# Swapping side chains in a nanobody against a Borreliaceae integrase family protein

The target is an integrase family protein from Borreliaceae, possibly a single domain of it. The site spans helices, strands and connecting loops, and the binder is a 114-residue nanobody. All structures and binding effects described here are predictions; none are measured.

Target sequence: MKSTKKPTNKYQHKLIVLISTLNYMNLNLEQYTQSDILYYFNNNMKRNGQKPVKLKTLQSYLYKLKKEFKITINYHRHLGVNMGTEIYYELKYPKKECYSIINKLFRDKKANRHKNRVNEYLKKNL

Starting nanobody: QVQLVETGGGLVQPGGSLRLSCTASGFTLSYYRTTWYRQAPGKQRELVAVINSRRDNKNYTDSVRGRFTISRDNTKNMVYLQMNSLKPEDTAVYYCNVYDEDSWGQGTQVTVSS

Modelled complex:
């Protein structure tokens, strides 16, 4: 990358790290579980100077990537008779586009909150 | 820089079939996860199908599951996308890629006429 700008929002940064983690795992691993995602994610968090999260927190992030941000698709792989199913989290777009989507949504949320505060101030002072 | 060439696109009627090919030069495709993407006018490039380094690890986006099949022929250094039961919604430029978000081929146009 020519330039890497860390998001100042810690939640935003964690989502970026999760996308990077999923991309790496999908590229390099044939099979994985949520526990594997947690392991790799927390290692990447440590490399970025951030504290690890628990599985429940990771599951919340995975849910939001699918439902709120709509940048992952989930599918179940049938492993045969008497085998369980595994949930796989494929990126719906190329990795860099996923980053852009996340970063834009957080910029838009910040801009909207500022606009609302200004509008409320103007209402009071008219 | 990886060079990939997509071929096999064309104009077909709804319900028809096409087979797309992804050919690599200068490297061996079987060492890499290969992904087919598609991009319709005015939309973002989206995942269609993926094949990992093993042939039995394949995944598809929901809208093509059961209609499209991704496969690899290591003797020809090629990856294929067999597209059956084509719909107008499948109209797009189709691209293959092997983990290089900065390097895209020209793609191959698929048009499903209504």
């Amino acid at each position: 990358m020519k330039s890497t700008k860390k998001p100042t929002n810690k939640y935003q940064h964690k989502l970026i790290v999760l996308i990077s983690t999923l991309n790496y795992m999908n590229l390099n691993l044939e099979q994985y579980t949520q526990s594997d995602i947690l392991y790799y994610f927390n290692n990447n968090m440590k490399r970025n100077g951030q504290k690890p999260v628990k599985l429940k927190t990771l599951q919340s992030y995975l849910y939001k990537l699918k439902k709120e941000f709509k940048i992952t698709i989930n599918y179940h792989r049938h492993l045969g008779v008497n085998m369980g199913t595994e949930i796989y989290y494929e990126l719906k777009y190329p990795k860099k586009e996923c980053y852009s989507i996340i970063n834009k949504l957080f910029r838009d949320k910040k801009a909207n909150r500022h606009k609302n505060r200004v509008n409320e101030y103007l209402k009071k002072n008219l | 820089q990886v060079q990939l060439v997509e071929t096999g696109g064309g104009l077909v009627q709804p319900g028809g079939s096409l087979r797309l090919s992804c050919t690599a030069s200068g490297f061996t495709l079987s060492y890499y996860r290969t992904t087919w993407y598609r991009q319709a006018p005015g939309k973002q490039r989206e995942l269609v199908a993926v094949i990992n380094s093993r042939r039995d690890n394949k995944n598809y986006t929901d809208s093509v599951r059961g209609r499209f099949t991704i496969s690899r022929d290591n003797t020809k250094n090629m990856v294929y996308l067999q597209m059956n039961s084509l719909k107008p919604e499948d109209t797009a430029v189709y691209y293959c890629n092997v983990y290089d978000e900065d390097s895209w081929g020209q793609g191959t146009q698929v048009t499903v006429s209504s």

Numbering runs sequentially along each chain and follows no antibody scheme. At the start, the nanobody's CDR1 reaches target N26, L27 and E90, and CDR2 meets target E30, Y75 and R77. CDR3 touches target L27 and P94 to K96, while the framework lies along target K92 to P94 and reaches E97 and I101.

Each mutant carries one swap in the nanobody and is compared with the incumbent, the best design so far.

## Y99G

What happens when Y99G removes a tyrosine side chain from CDR3?

The modelled interaction gets stronger, and G99 is carried forward. The tyrosine rests against target L27, which glycine only grazes. Elsewhere, binder R54 gains a backbone hydrogen bond to target E30, binder N57 loses its hydrogen bond to E30, and binder Q44 leaves target Y93. Removing the ring may let the nanobody settle differently, though these contacts do not clearly explain the gain.

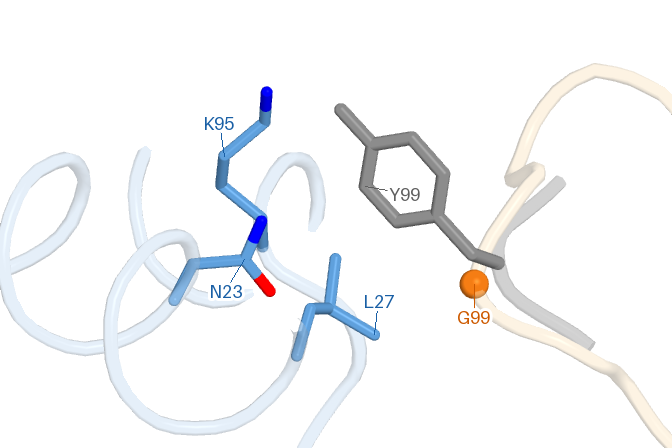
Y99G near target N23, L27 and K95, with the old side chain gray, the new one orange and target residues blue. In every panel, a dashed line is a polar contact in that particular model; only those that persist from model to model count as bonds in the text.

## N59Y

How does N59Y, which puts an aromatic ring in CDR2, fare?

It underperforms badly in silico and is dropped. Binder N59 lies against target Y75, but the tyrosine mutant cannot be placed on the target with confidence. The ring may be too large for the space beside Y75.

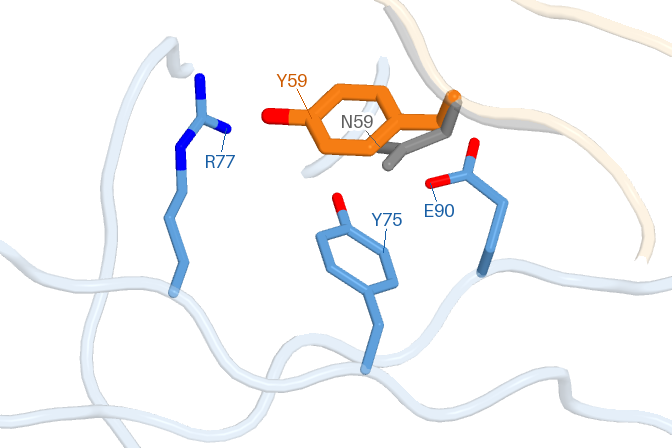
N59Y overlaid on the incumbent's pose, with target Y75, R77 and E90.

## N52L

What does N52L, trading a CDR2 amide for leucine, do?

The modelled interaction gets much weaker, so N52 stays. The asparagine touches target E30, whereas the mutant has no reliable binding geometry. Leucine cannot hydrogen bond through its side chain, which plausibly makes it a poor neighbor for a carboxylate.

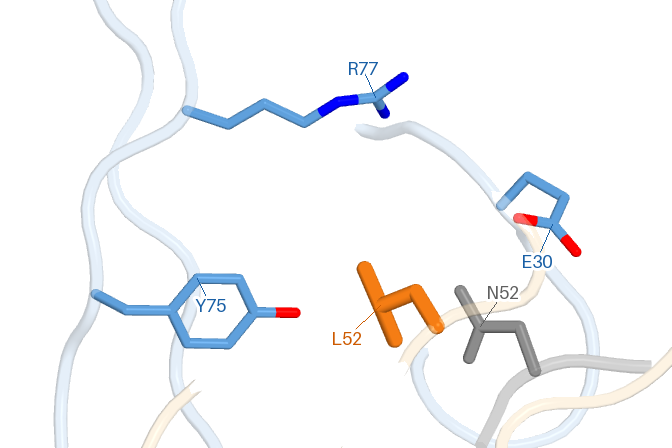
N52L with target E30, Y75 and R77.

## N59F

How does N59F, an aromatic swap without the hydroxyl, compare?

This mutant falls far behind the incumbent in silico and is discarded. The asparagine's contact with target Y75 gives way to an uncertain pose. Since phenylalanine and tyrosine behave alike, the ring is a likelier problem than the hydroxyl.

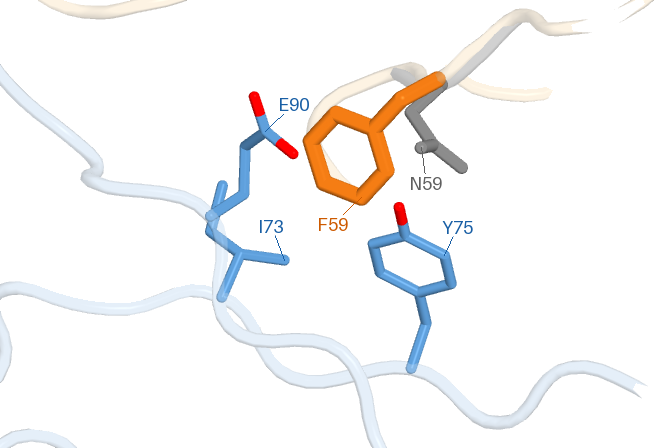
N59F overlaid on the incumbent's pose, with target I73, Y75 and E90.

## R33S

What follows when R33S shortens an arginine in CDR1?

A much weaker modelled interaction follows, and R33 is retained. The arginine forms a salt bridge with target E90, lies against target N26 and L27, and hydrogen bonds to the N26 backbone. Serine has neither the charge nor the reach for this, which probably explains why the mutant finds no convincing placement.

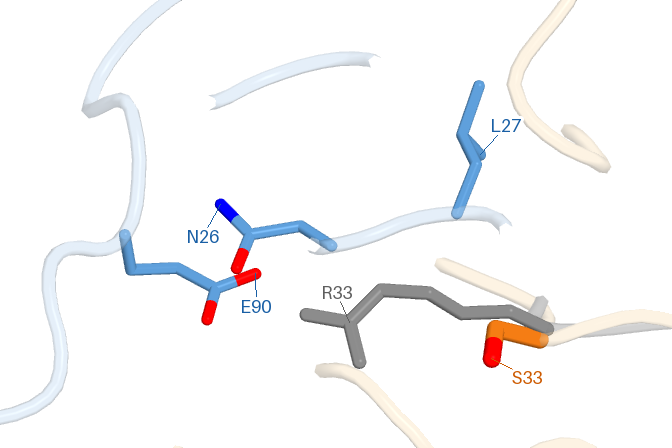
R33S overlaid on the incumbent's pose, with target N26, L27 and E90.

## V98G

What is the effect of V98G, near the start of CDR3?

The modelled interaction is essentially unchanged, and the incumbent keeps V98. Valine only brushes target L27, and glycine makes no lasting contact. Binder L47 also loses its contact with target E90, at no evident net cost. The valine seems to contribute little to the interface.

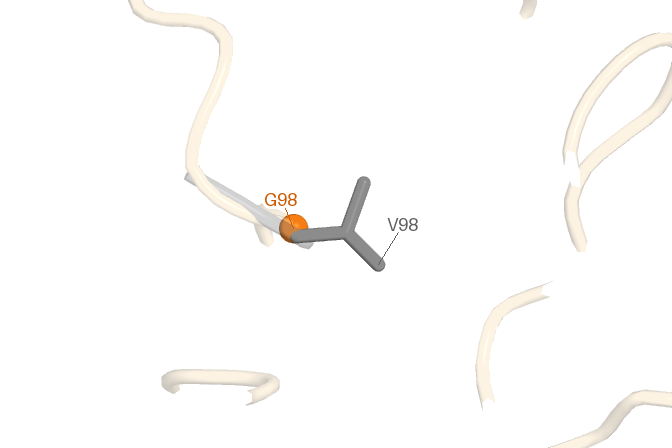
V98G, with no target residue near enough to be drawn.

## N59E

What comes of N59E, which adds a negative charge to CDR2?

The mutant underperforms by a wide margin in silico and is set aside. Where asparagine sits against target Y75, glutamate leaves the complex without a dependable pose. Target E90 is nearby, so repulsion between carboxylates is a reasonable suspect.

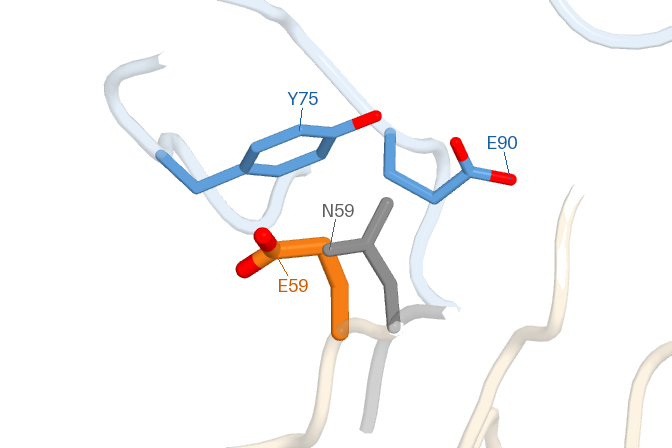
N59E with target Y75 and E90.

## N57Y

How does the nanobody respond to N57Y in CDR2?

It outperforms the incumbent in silico, and Y57 joins G99. The asparagine touches only target R77. Tyrosine keeps that contact, leans against target Y75, and hydrogen bonds to Y75 and E90. Binder Q44 also regains target Y93, while binder L47 loses target E90. A broad ring with a polar tip seems well suited to this patch of aromatic and charged strand residues.

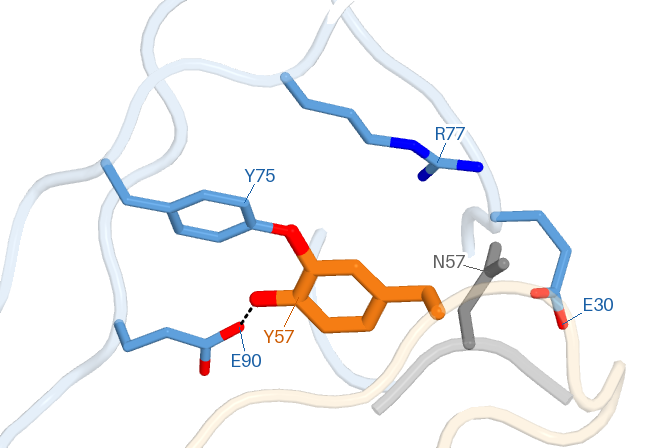
N57Y with target E30, Y75, R77 and E90.

## R33A

What happens when R33A leaves just a methyl group at this CDR1 position?

The modelled interaction weakens sharply, and the swap is rejected. In this incumbent, arginine still rests on target N26 and L27 and pairs with target E90. With alanine, the pose becomes uncertain. A small nonpolar group appears no better a substitute than a small polar one.

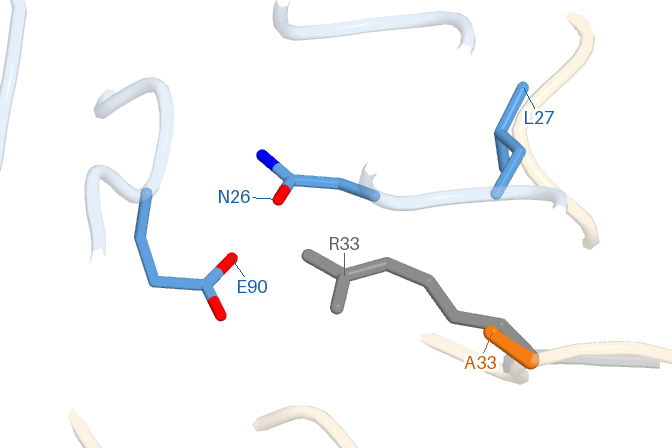
R33A overlaid on the incumbent's pose, with target N26, L27 and E90.

## N59Y

How does N59Y fare now that binder position 57 holds tyrosine?

Again it underperforms heavily in silico, so N59 remains. The asparagine's contact with target Y75 is replaced by no trustworthy arrangement. The neighboring swap has apparently made no room for a ring here.

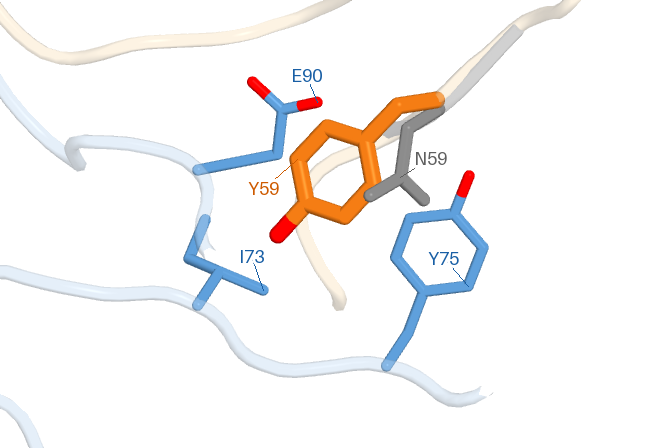
N59Y overlaid on the incumbent's pose, with target I73, Y75 and E90.

## V50Y

What does V50Y, enlarging a residue at the start of CDR2, do?

It makes the modelled interaction far weaker and is not kept. Valine just skims target E90, and the tyrosine mutant has no well-defined pose. A light contact need not mean spare room: the ring may crowd E90 or the binder residues around it.

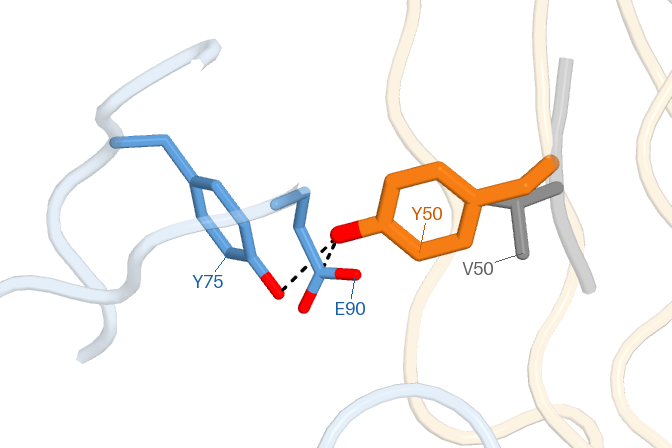
V50Y with target Y75 and E90.

## R33S

What is the result of R33S in the incumbent carrying Y57?

The result is another large loss in silico, and R33 stays. Without the arginine's salt bridge to target E90 and its contacts with target N26 and L27, the nanobody is not reliably positioned. The hydrogen bond from binder Y57 to E90 evidently cannot compensate.

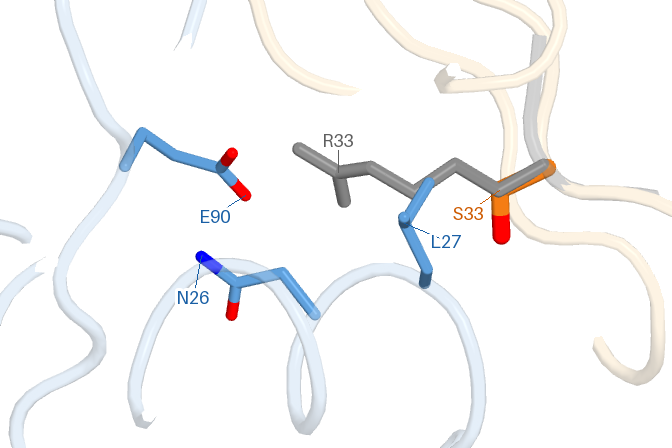
R33S overlaid on the incumbent's pose, with target N26, L27 and E90.

## R33G

How does R33G, which removes this side chain entirely, compare?

The modelled interaction is much weaker, and the incumbent stands. Nothing remains to span target N26, L27 and E90, and no credible pose emerges. Serine, alanine and glycine all give up length and charge together, so these mutants cannot tell us which matters more.

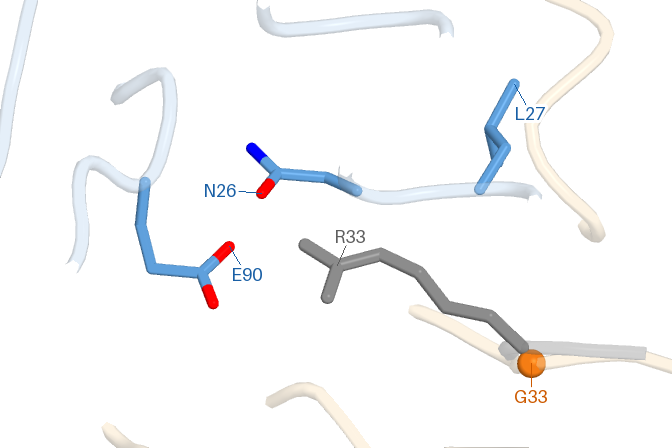
R33G overlaid on the incumbent's pose, with target N26, L27 and E90.

## Y57D

What happens when Y57D replaces the CDR2 tyrosine with an acid?

The mutant greatly underperforms in silico, so Y57 is retained. Aspartate touches target R77 and forms a salt bridge with it, and binder L47 regains target E90. However, the tyrosine's hydrogen bonds to target Y75 and E90 disappear, along with its packing against Y75. An ion pair seems a poor exchange for that wider coverage, especially with acidic E90 nearby.

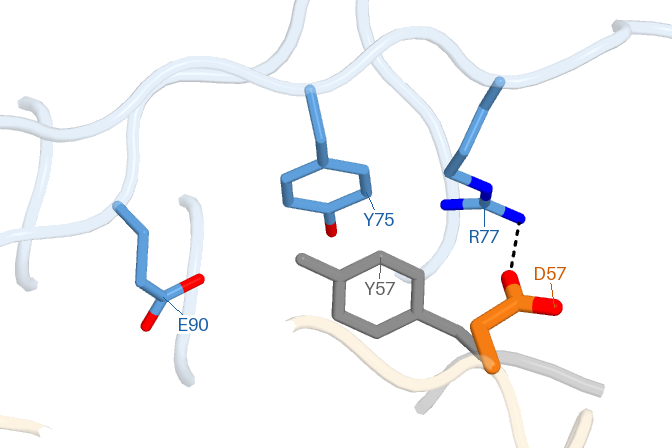
Y57D with target Y75, R77 and E90.

## E101G

What does E101G, deleting an acidic side chain from CDR3, change?

The modelled interaction gets weaker, and binder E101 stays. The glutamate lies against target P94 and K95 and hydrogen bonds to the backbone of K95 and K96. Glycine keeps no regular contact. Binder D100 picks up a salt bridge with target K95, but this apparently cannot replace the hold on the backbone.

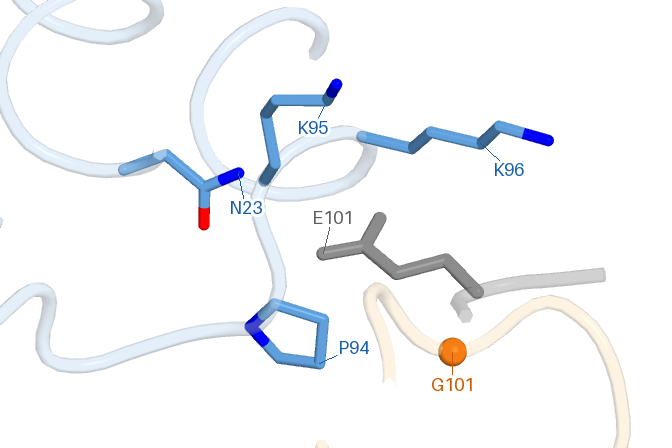
E101G with target N23, P94, K95 and K96.

## N52T

How does N52T, which puts a small hydroxyl-bearing residue in CDR2, fare?

The modelled interaction strengthens, and T52 enters the incumbent. By now the asparagine makes only glancing contact with target N26, L29 and E30. Threonine sits against E30 and hydrogen bonds to it. Binder R55 also gains a backbone hydrogen bond to E30, and both touches and hydrogen bonds to target Q31. Unlike leucine, threonine offers a compact donor, which may draw CDR2 against this target loop.

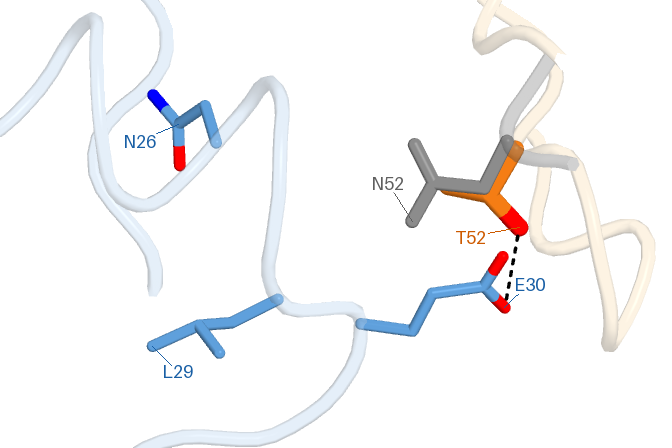
N52T with target N26, L29 and E30.

## E101G

What does E101G do with T52 in place?

It underperforms in silico once more and is left out. The packing against target P94 and K95 and the hydrogen bonds to the K95 and K96 backbone vanish, and binder D100 again pairs with K95. This time binder R55 also loses its backbone bond to target E30 and its packing against Q31. The glutamate may therefore help steady distant parts of the interface.

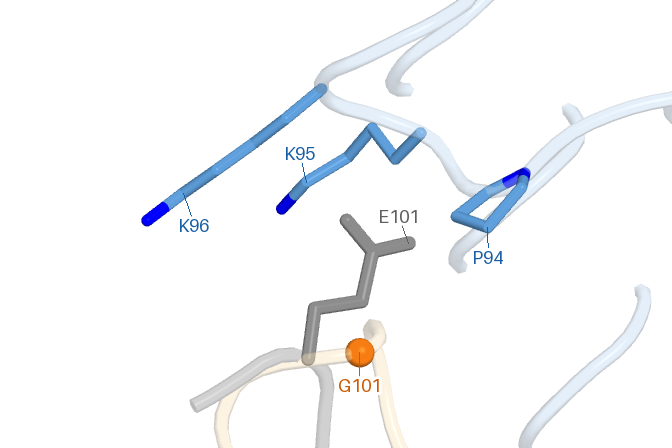
E101G with target P94, K95 and K96.

## D102A

What follows when D102A neutralizes the next residue in CDR3?

The modelled interaction becomes far weaker, so D102 is kept. The aspartate forms a salt bridge with target K96, and the alanine mutant cannot be docked with any certainty. That ion pair probably helps fix this end of the interface.

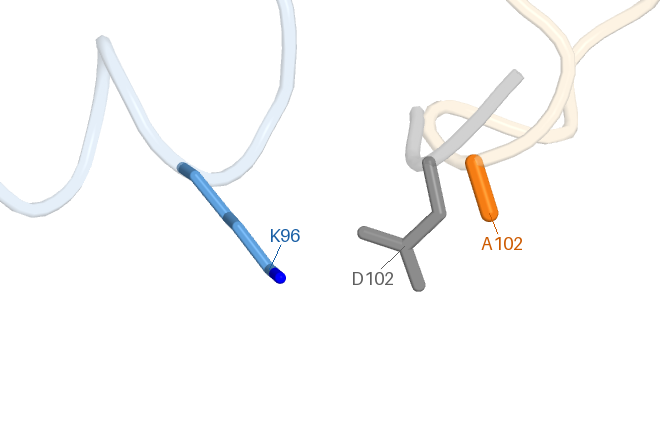
D102A with target K96.

## N59I

How does N59I, a branched aliphatic swap in CDR2, compare?

It outperforms the incumbent in silico and is adopted. Here the asparagine touches target Y75 and hydrogen bonds to target E90. Isoleucine gives up that bond but nestles against both residues, and binder Y57 gains a hydrogen bond to target Q31. Isoleucine plausibly fills the space without a ring's bulk or glutamate's charge, although it is tested only with T52 present.

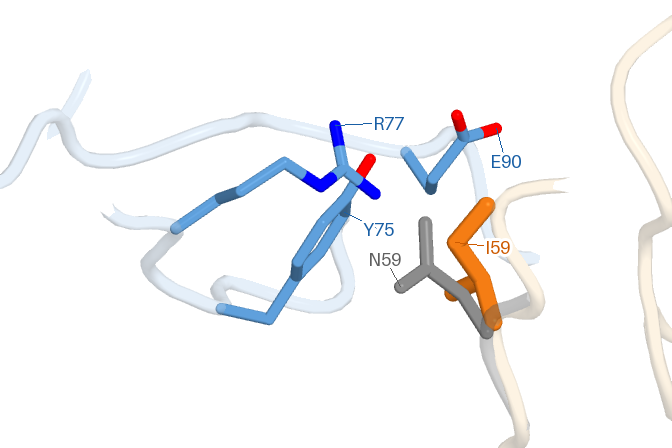
N59I with target Y75, R77 and E90.

## The final design

The best design combines Y99G, N57Y, N52T and N59I. It far outperforms the starting nanobody in silico, and its interface is predicted with confidence.

Final nanobody: QVQLVETGGGLVQPGGSLRLSCTASGFTLSYYRTTWYRQAPGKQRELVAVITSRRDYKIYTDSVRGRFTISRDNTKNMVYLQMNSLKPEDTAVYYCNVGDEDSWGQGTQVTVSS

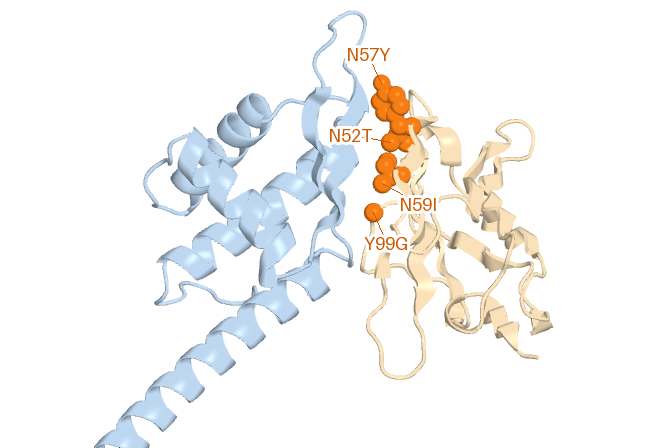
The final complex, with the target pale blue, the binder pale orange and side chains that differ from the start as orange spheres.

## What this target wants from a binder

The predictions favor keeping three charged binder residues: R33 reaching target N26, L27 and E90, D102 pairing with target K96, and E101 holding the backbone of target K95 and K96. Trimming any of them weakens the modelled interaction, most severely at 33 and 102.

In CDR2, they favor a small hydrogen-bond donor, threonine, at binder position 52 beside target E30, and a medium aliphatic residue, isoleucine, at 59 against target Y75 and E90. Position 57 suits tyrosine, which in the final pose lies against target E30 and R77 and hydrogen bonds to Q31. In CDR3, glycine is preferred to tyrosine at 99. Binder residues 53 to 55 also hold target E30, and the framework covers target K92 to P94, but no swap tests those positions.

The predictions argue against aromatic rings or glutamate at binder position 59, tyrosine at 50, leucine at 52, and aspartate at 57, even though that aspartate gains a salt bridge.